Engineer: The target is a cysteine-rich domain-containing protein from Candidatus Bathyarchaeota archaeon, possibly just one domain of it.

Target sequence: MLAEDVGFEKIKDAVKKPLSSLRVAQHTGCHLVRPKKLIEKDDPENPTLLKELIKLTGAKPLDYMDEAECCGNPIIGVNESIPFQMAKEKLEHIRAVGAQALITVCPFCHMMYDLNQPRIERAFNEKFNIPVLHYPQLLGLAMGFTPEELLLNELRVKPADLLNEIQRGRE

Starting nanobody, numbered sequentially along the chain: QVQLQESGGGLVQAGGSLRLSCAASGNTSSIHAIGWYRQAPGKEREFVAAINREGRTDYADSVKGRFTISRDNAKNTVYLQMNSLKPEDTAVYYCASNNLSYWGQGTQVTVSS

Modelled complex:
Amino acid sequence: MLAEDVGFEKIKDAVKKPLSSLRVAQHTGCHLVRPKKLIEKDDPENPTLLKELIKLTGAKPLDYMDEAECCGNPIIGVNESIPFQMAKEKLEHIRAVGAQALITVCPFCHMMYDLNQPRIERAFNEKFNIPVLHYPQLLGLAMGFTPEELLLNELRVKPADLLNEIQRGRE
Amino acid sequence: QVQLQESGGGLVQAGGSLRLSCAASGNTSSIHAIGWYRQAPGKEREFVAAINREGRTDYADSVKGRFTISRDNAKNTVYLQMNSLKPEDTAVYYCASNNLSYWGQGTQVTVSS
């Protein structure tokens, strides 16, 4: 009990630059690809742990339709059309709630939504331009690390407007 | 592109009310939600309230129950009704698109004790 609460307290204490203007969507992953630690500690039908971790950064996690739906990445090697359709629908739901970024914990889900976002946009003639961050990158921004230290320049979908807003608060 | 213009700010005594307007013009078809943000002197900018095209609203905990966001699609205008104002609501209020690409210039709200 106390050891897990101490982990949240350490995260809370490390946040020096709360992201109070940010509203983000979250994707914990489906039951097939969720990190083992989240599976053991979270309700698989109503996962809340990532939302609590996001709140520790000062950002507001947003609920959106079909949040628990799988990213489709486990079957992408067999057929891209089904995973791309699933990802398109997820991105549409994230866009509809006005999220400024999508936060992921699973590296496969991150690859689907970031690396493949331009491909999904071309396949469906859509524009999403939704930055997709790993949770540690979001936390690092709230701790005051620079975008370069967090390797945000390596993301396929560049979070320029998000970073401009965050940087304005530090000047 | 899109232009956002706030209006309706001013000086009001604690307990009073103000209504802010955010008028959008230009190619607004790409905007899926509009939000209000505020920044007090010496503090970081914070989220206040947002409304999407379908009328779904969202509020910061600090203003829930006192502030109401609404929209008039015919006028491309979003409103923030601020009731029961407190001195800590004093700030410059900005409206912005959901992707943070388009911001208004800001309108000052000052709540005197």

Analyst: All structures and outcomes here are computed predictions, not measurements.

Engineer: The first candidate is L100G. The binder's Leu100, in CDR3, rests against the target's Gln100 and Glu165. What happens without that side chain?

Analyst: It is a large predicted loss, with no reliable binding pose. Glycine removes the hydrophobic bulk and loosens the backbone, and either could undermine the loop's fit.

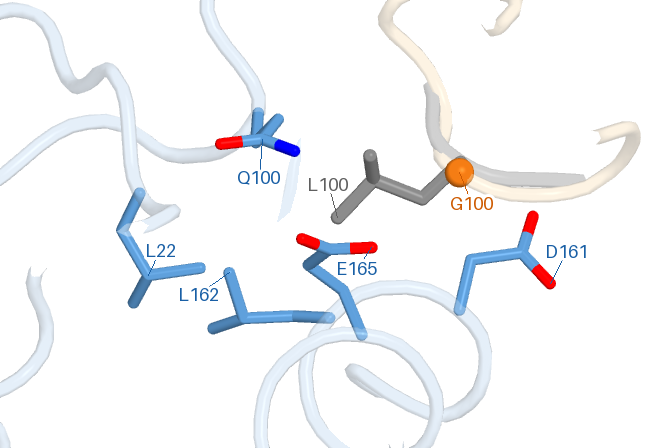
L100G beside the target's Leu22, Gln100, Asp161, Leu162 and Glu165, with the old side chain in gray, the new one in orange and target residues in blue. In every panel, a dashed line is a polar contact in that particular model; the description keeps to bonds found in a majority of the models.

Engineer: What about A33I? Ala33, in CDR1, only grazes the target's Gly98.

Analyst: That is a much poorer predicted binder, and its placement is uncertain. A branched isoleucine may need more room than there is beside the target's backbone.

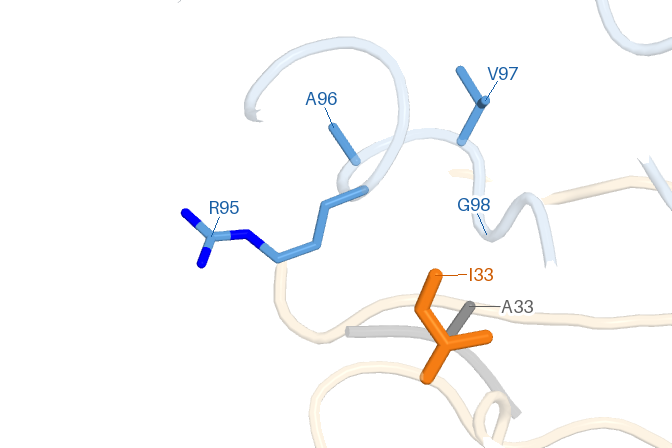
A33I near the target's Arg95, Ala96, Val97 and Gly98.

Engineer: Next is N52V/L100T. Asn52, in CDR2, hydrogen-bonds to the backbone of the target's Ala96, and Leu100 meets the target's Gln100 and Glu165.

Analyst: The pair brings a large predicted loss and no dependable pose. Valine cannot make that side-chain hydrogen bond, and threonine is shorter and more polar than leucine. Either could be responsible.

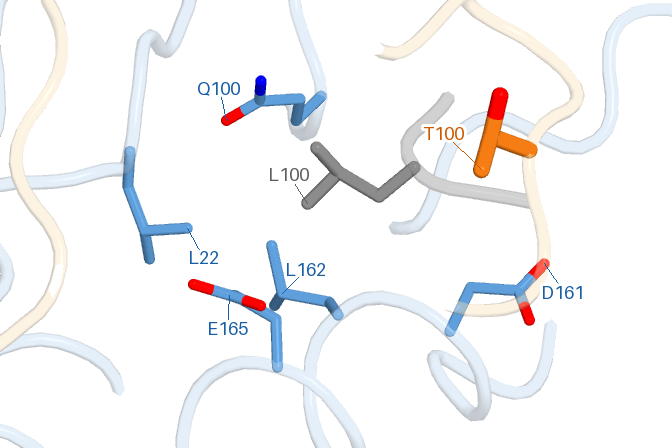
L100T, overlaid on the earlier design's pose, with the target's Gln100, Leu162 and Glu165.

Engineer: How does R56E/Y59G fare? Both are in CDR2. Arg56 hydrogen-bonds to the backbone of the target's Asp63, and Tyr59's backbone bonds to the target's Lys60.

Analyst: It is a better predicted binder and becomes the current lead. Gly59 keeps the backbone bond, which needs no side chain, while Glu56 finds no steady partner. These contacts don't explain the gain, and neither edit can be credited alone.

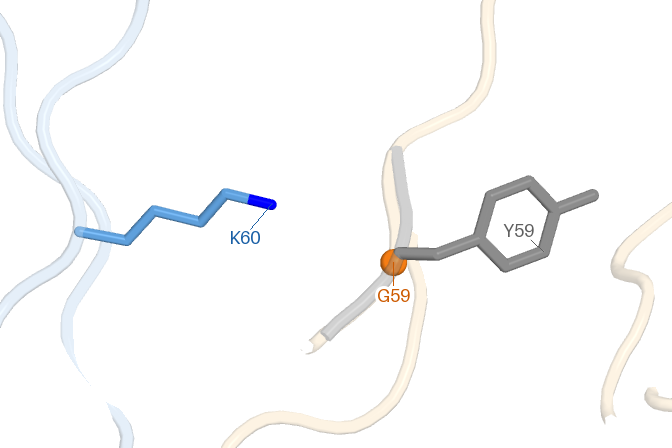
Y59G next to the target's Lys60.

Engineer: On that lead, take S101K. Ser101, in CDR3, hydrogen-bonds to the target's Asp161.

Analyst: A predicted gain, so Lys101 joins the current lead. The lysine lies against Asp161 in place of the hydrogen bond. Its longer reach and positive charge plausibly suit that acidic neighbor, although no salt bridge appears.

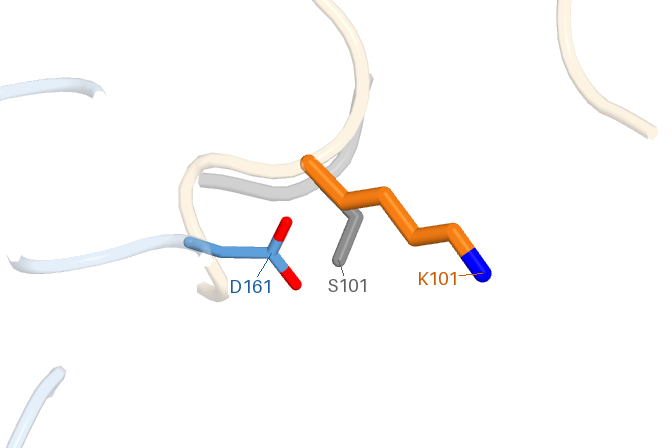
S101K beside the target's Asp161.

Engineer: And N99Q/L100V, both in CDR3? Asn99 brushes the target's Asp161, and Leu100 now touches the target's Gln100, Leu162 and Glu165.

Analyst: This candidate is a far poorer predicted binder, without a trustworthy pose. Valine is hydrophobic but may be too short to fill leucine's place. The longer glutamine could also contribute.

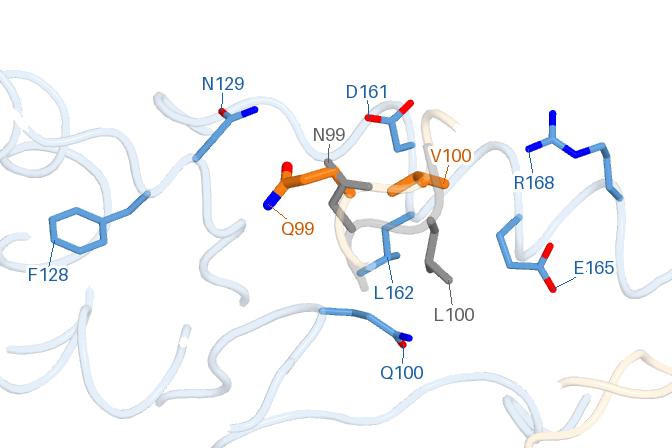
N99Q/L100V, overlaid on the earlier design's pose, with target residues including Gln100, Asp161, Leu162 and Glu165.

Engineer: What does N98Y do? Asn98, in CDR3, sits against the target's Gly98.

Analyst: It causes a large predicted loss, and no convincing complex forms. The target's glycine allows a close approach to its backbone, probably leaving too little space for a tyrosine ring.

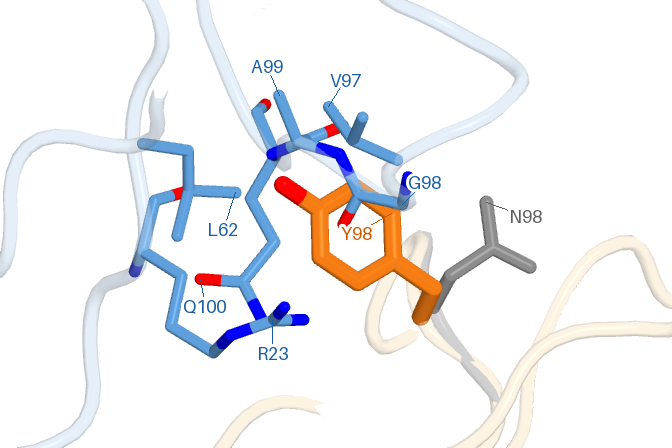
N98Y, overlaid on the earlier design's pose, near the target's Val97, Gly98, Ala99 and Gln100.

Engineer: Consider N98D/K101T. Asn98 contacts the target's Gly98, and Lys101 its Asp161.

Analyst: The predicted loss is large here too, with the pose unresolved. Aspartate is about asparagine's size, but its charge may be costly in a close contact. Threonine also gives up lysine's reach and charge, so the cause is ambiguous.

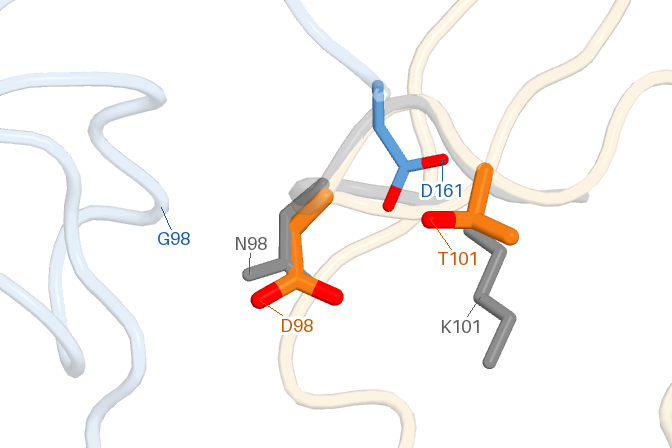
N98D/K101T, overlaid on the earlier design's pose, with the target's Gly98 and Asp161.

Engineer: How about N52L/N99R? Asn52 bonds to the backbone of the target's Ala96, while Asn99 has only slight contact with its Asp161.

Analyst: It is a much poorer predicted binder that lacks a reliable placement. Leucine, like valine earlier, cannot supply the hydrogen bond to Ala96. Arginine might instead crowd the interface, and the two effects can't be separated.

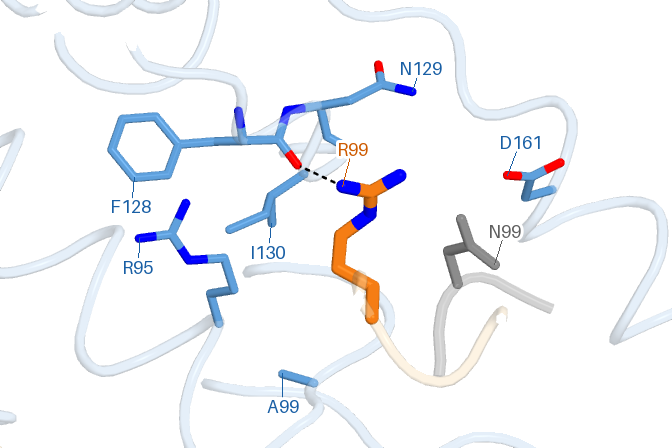
N99R among target residues including Arg95, Phe128, Asn129 and Asp161.

Engineer: Then L100A, where the leucine lies against the target's Gln100, Leu162 and Glu165?

Analyst: That edit alone gives a large predicted loss and no credible pose. Alanine lacks glycine's unusual flexibility, so missing side-chain bulk is the likelier explanation for both results.

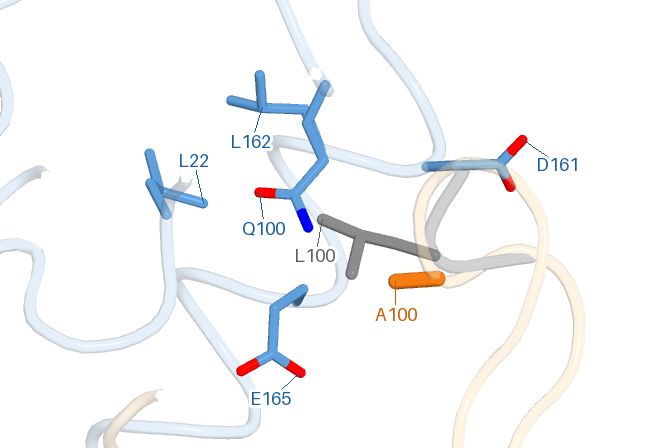
L100A, overlaid on the earlier design's pose, with the target's Leu22, Gln100, Leu162 and Glu165.

Engineer: Now G59Y/L100F. Gly59 has its backbone bond to the target's Lys60, and Leu100 the same contacts as before.

Analyst: This is a better predicted binder and takes over as the current lead. The restored Tyr59 keeps the backbone bond. Phe100 retains leucine's partners and also reaches the target's Ser21, Leu22 and Asp161. Fuller packing is the likely reason, though the edits come together.

Elsewhere, the binder's Asn98 gains a backbone hydrogen bond to the target's Gln100, and its Asp58 settles against the target's Arg23. The binder's Gln39 and Arg45 let go of the target's Gly169, with Arg45 now leaning on the target's Arg168.

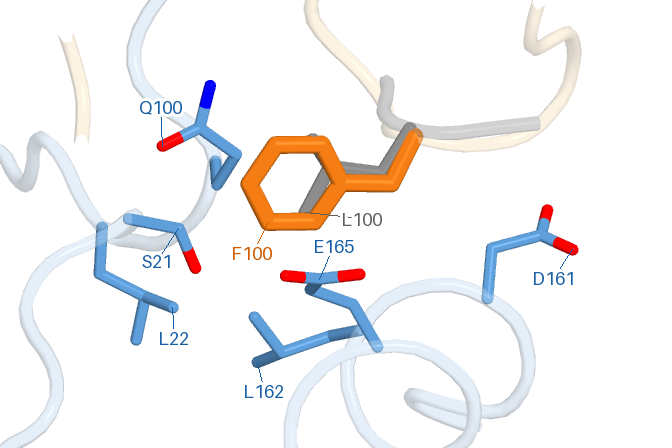
L100F among the target's Ser21, Leu22, Gln100, Asp161, Leu162 and Glu165.

Engineer: What of H32Y? His32, in CDR1, lies against the target's Arg95.

Analyst: Predicted binding is essentially unchanged, so the current lead keeps histidine. Tyrosine meets Arg95 too, suggesting that either ring serves. The binder's Gln39 and Arg45 regain the target's Gly169, and Arg45 eases off its Arg168, with no evident net benefit.

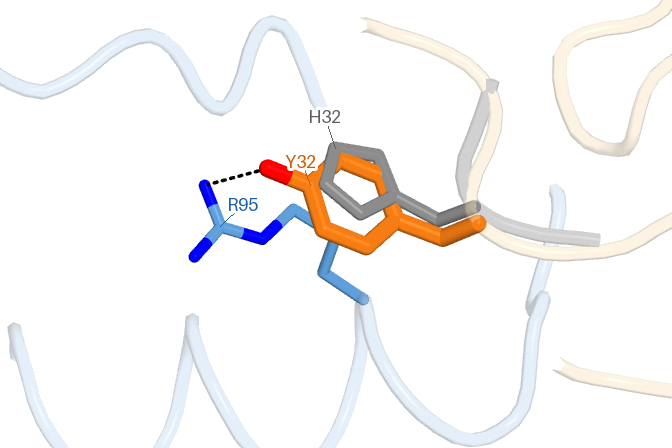
H32Y beside the target's Arg95.

Engineer: Next comes Y59G/N99Y. Tyr59's backbone bonds to the target's Lys60, and Asn99 skims its Asp161.

Analyst: The result is a large predicted loss, with no secure pose. Gly59 appears in earlier leads, so suspicion falls on Tyr99, which may crowd the interface or distort CDR3. That edit is not isolated, however.

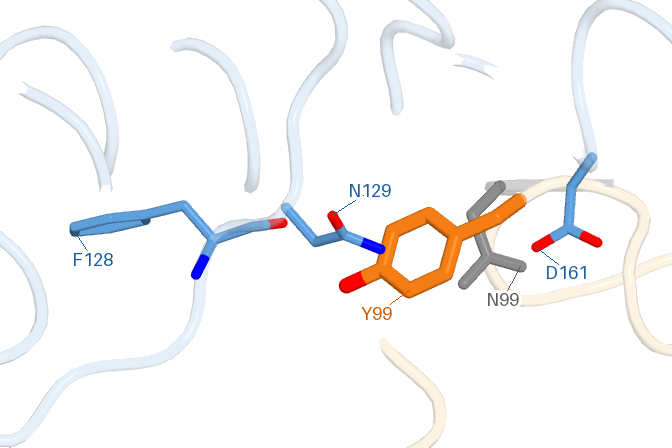
N99Y, overlaid on the earlier design's pose, near the target's Phe128, Asn129 and Asp161.

Engineer: And N98S? Asn98 touches the target's Gly98 and makes a backbone bond to its Gln100.

Analyst: There is no clear predicted change, and the current lead stands. Serine preserves both interactions, and the framework contacts shift as they do with H32Y. Set against the tyrosine and aspartate candidates, this suggests a small, neutral side chain suffices.

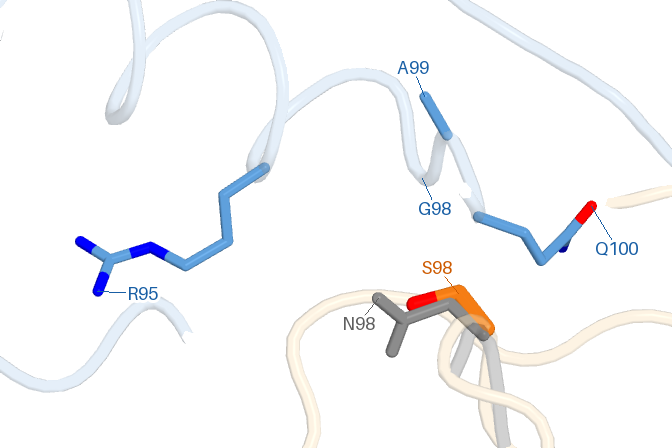
N98S with the target's Arg95, Gly98, Ala99 and Gln100.

Engineer: What about F100L/K101S? Phe100 touches the target's Ser21, Leu22, Gln100, Asp161, Leu162 and Glu165, and Lys101 rests on its Asp161.

Analyst: Reverting both makes a poorer predicted binder, so the current lead stays. Ser101 recovers its hydrogen bond to Asp161, but Leu100 no longer reaches Ser21, Leu22 or Asp161. The binder's Asn98 loses its backbone bond and its Asp58 stops nestling against the target's Arg23, while the framework contacts to the target's Gly169 return. Both reversions plausibly contribute.

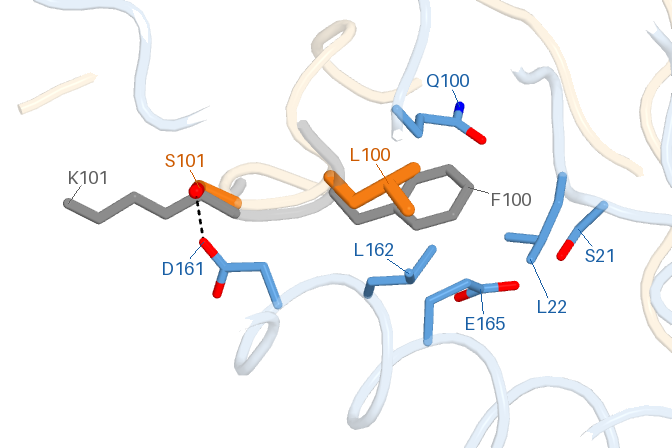
F100L/K101S with the target's Ser21, Leu22, Gln100, Asp161, Leu162 and Glu165.

Engineer: Which design is best overall?

Analyst: The one carrying R56E/L100F/S101K, with Tyr59 restored. It is a far better predicted binder than the start, and its interface is modelled with confidence.

Final sequence: QVQLQESGGGLVQAGGSLRLSCAASGNTSSIHAIGWYRQAPGKEREFVAAINREGETDYADSVKGRFTISRDNAKNTVYLQMNSLKPEDTAVYYCASNNFKYWGQGTQVTVSS

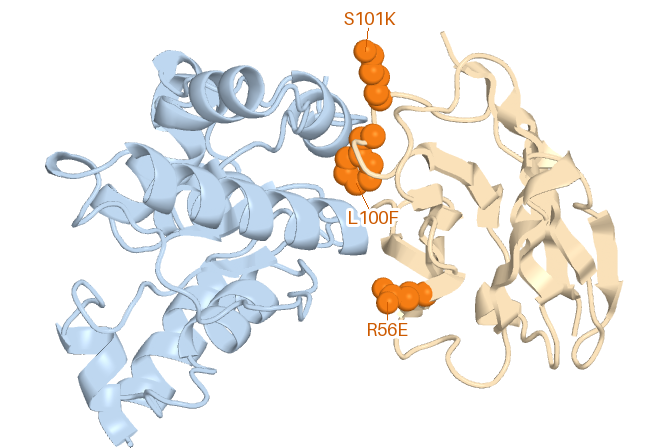
The final complex, with the target in pale blue, the binder in pale orange and side chains that differ from the start as orange spheres.

Engineer: So what does this target want from a binder?

Analyst: The predictions favor a large hydrophobic side chain at binder position 100, with phenylalanine in the best design, filling the space around the target's Leu22, Gln100, Leu162 and Glu165. They prefer lysine to serine at 101, beside the target's Asp161, and small, neutral residues at 33 and 98, near its Gly98. Histidine or tyrosine serves at 32.

The final model also has the binder's Asp58 forming salt bridges to the target's Arg23 and Lys60. In the framework, Arg45 pairs with the target's Glu165, while Tyr37, Phe47 and Trp103 provide aromatic packing. No candidate edits these residues.

The predictions argue against shrinking position 100 or adding bulk at 33 or 98. More tentatively, since the evidence comes only from paired edits, they favor keeping Asn52 for its hydrogen bond and avoiding larger residues at 99.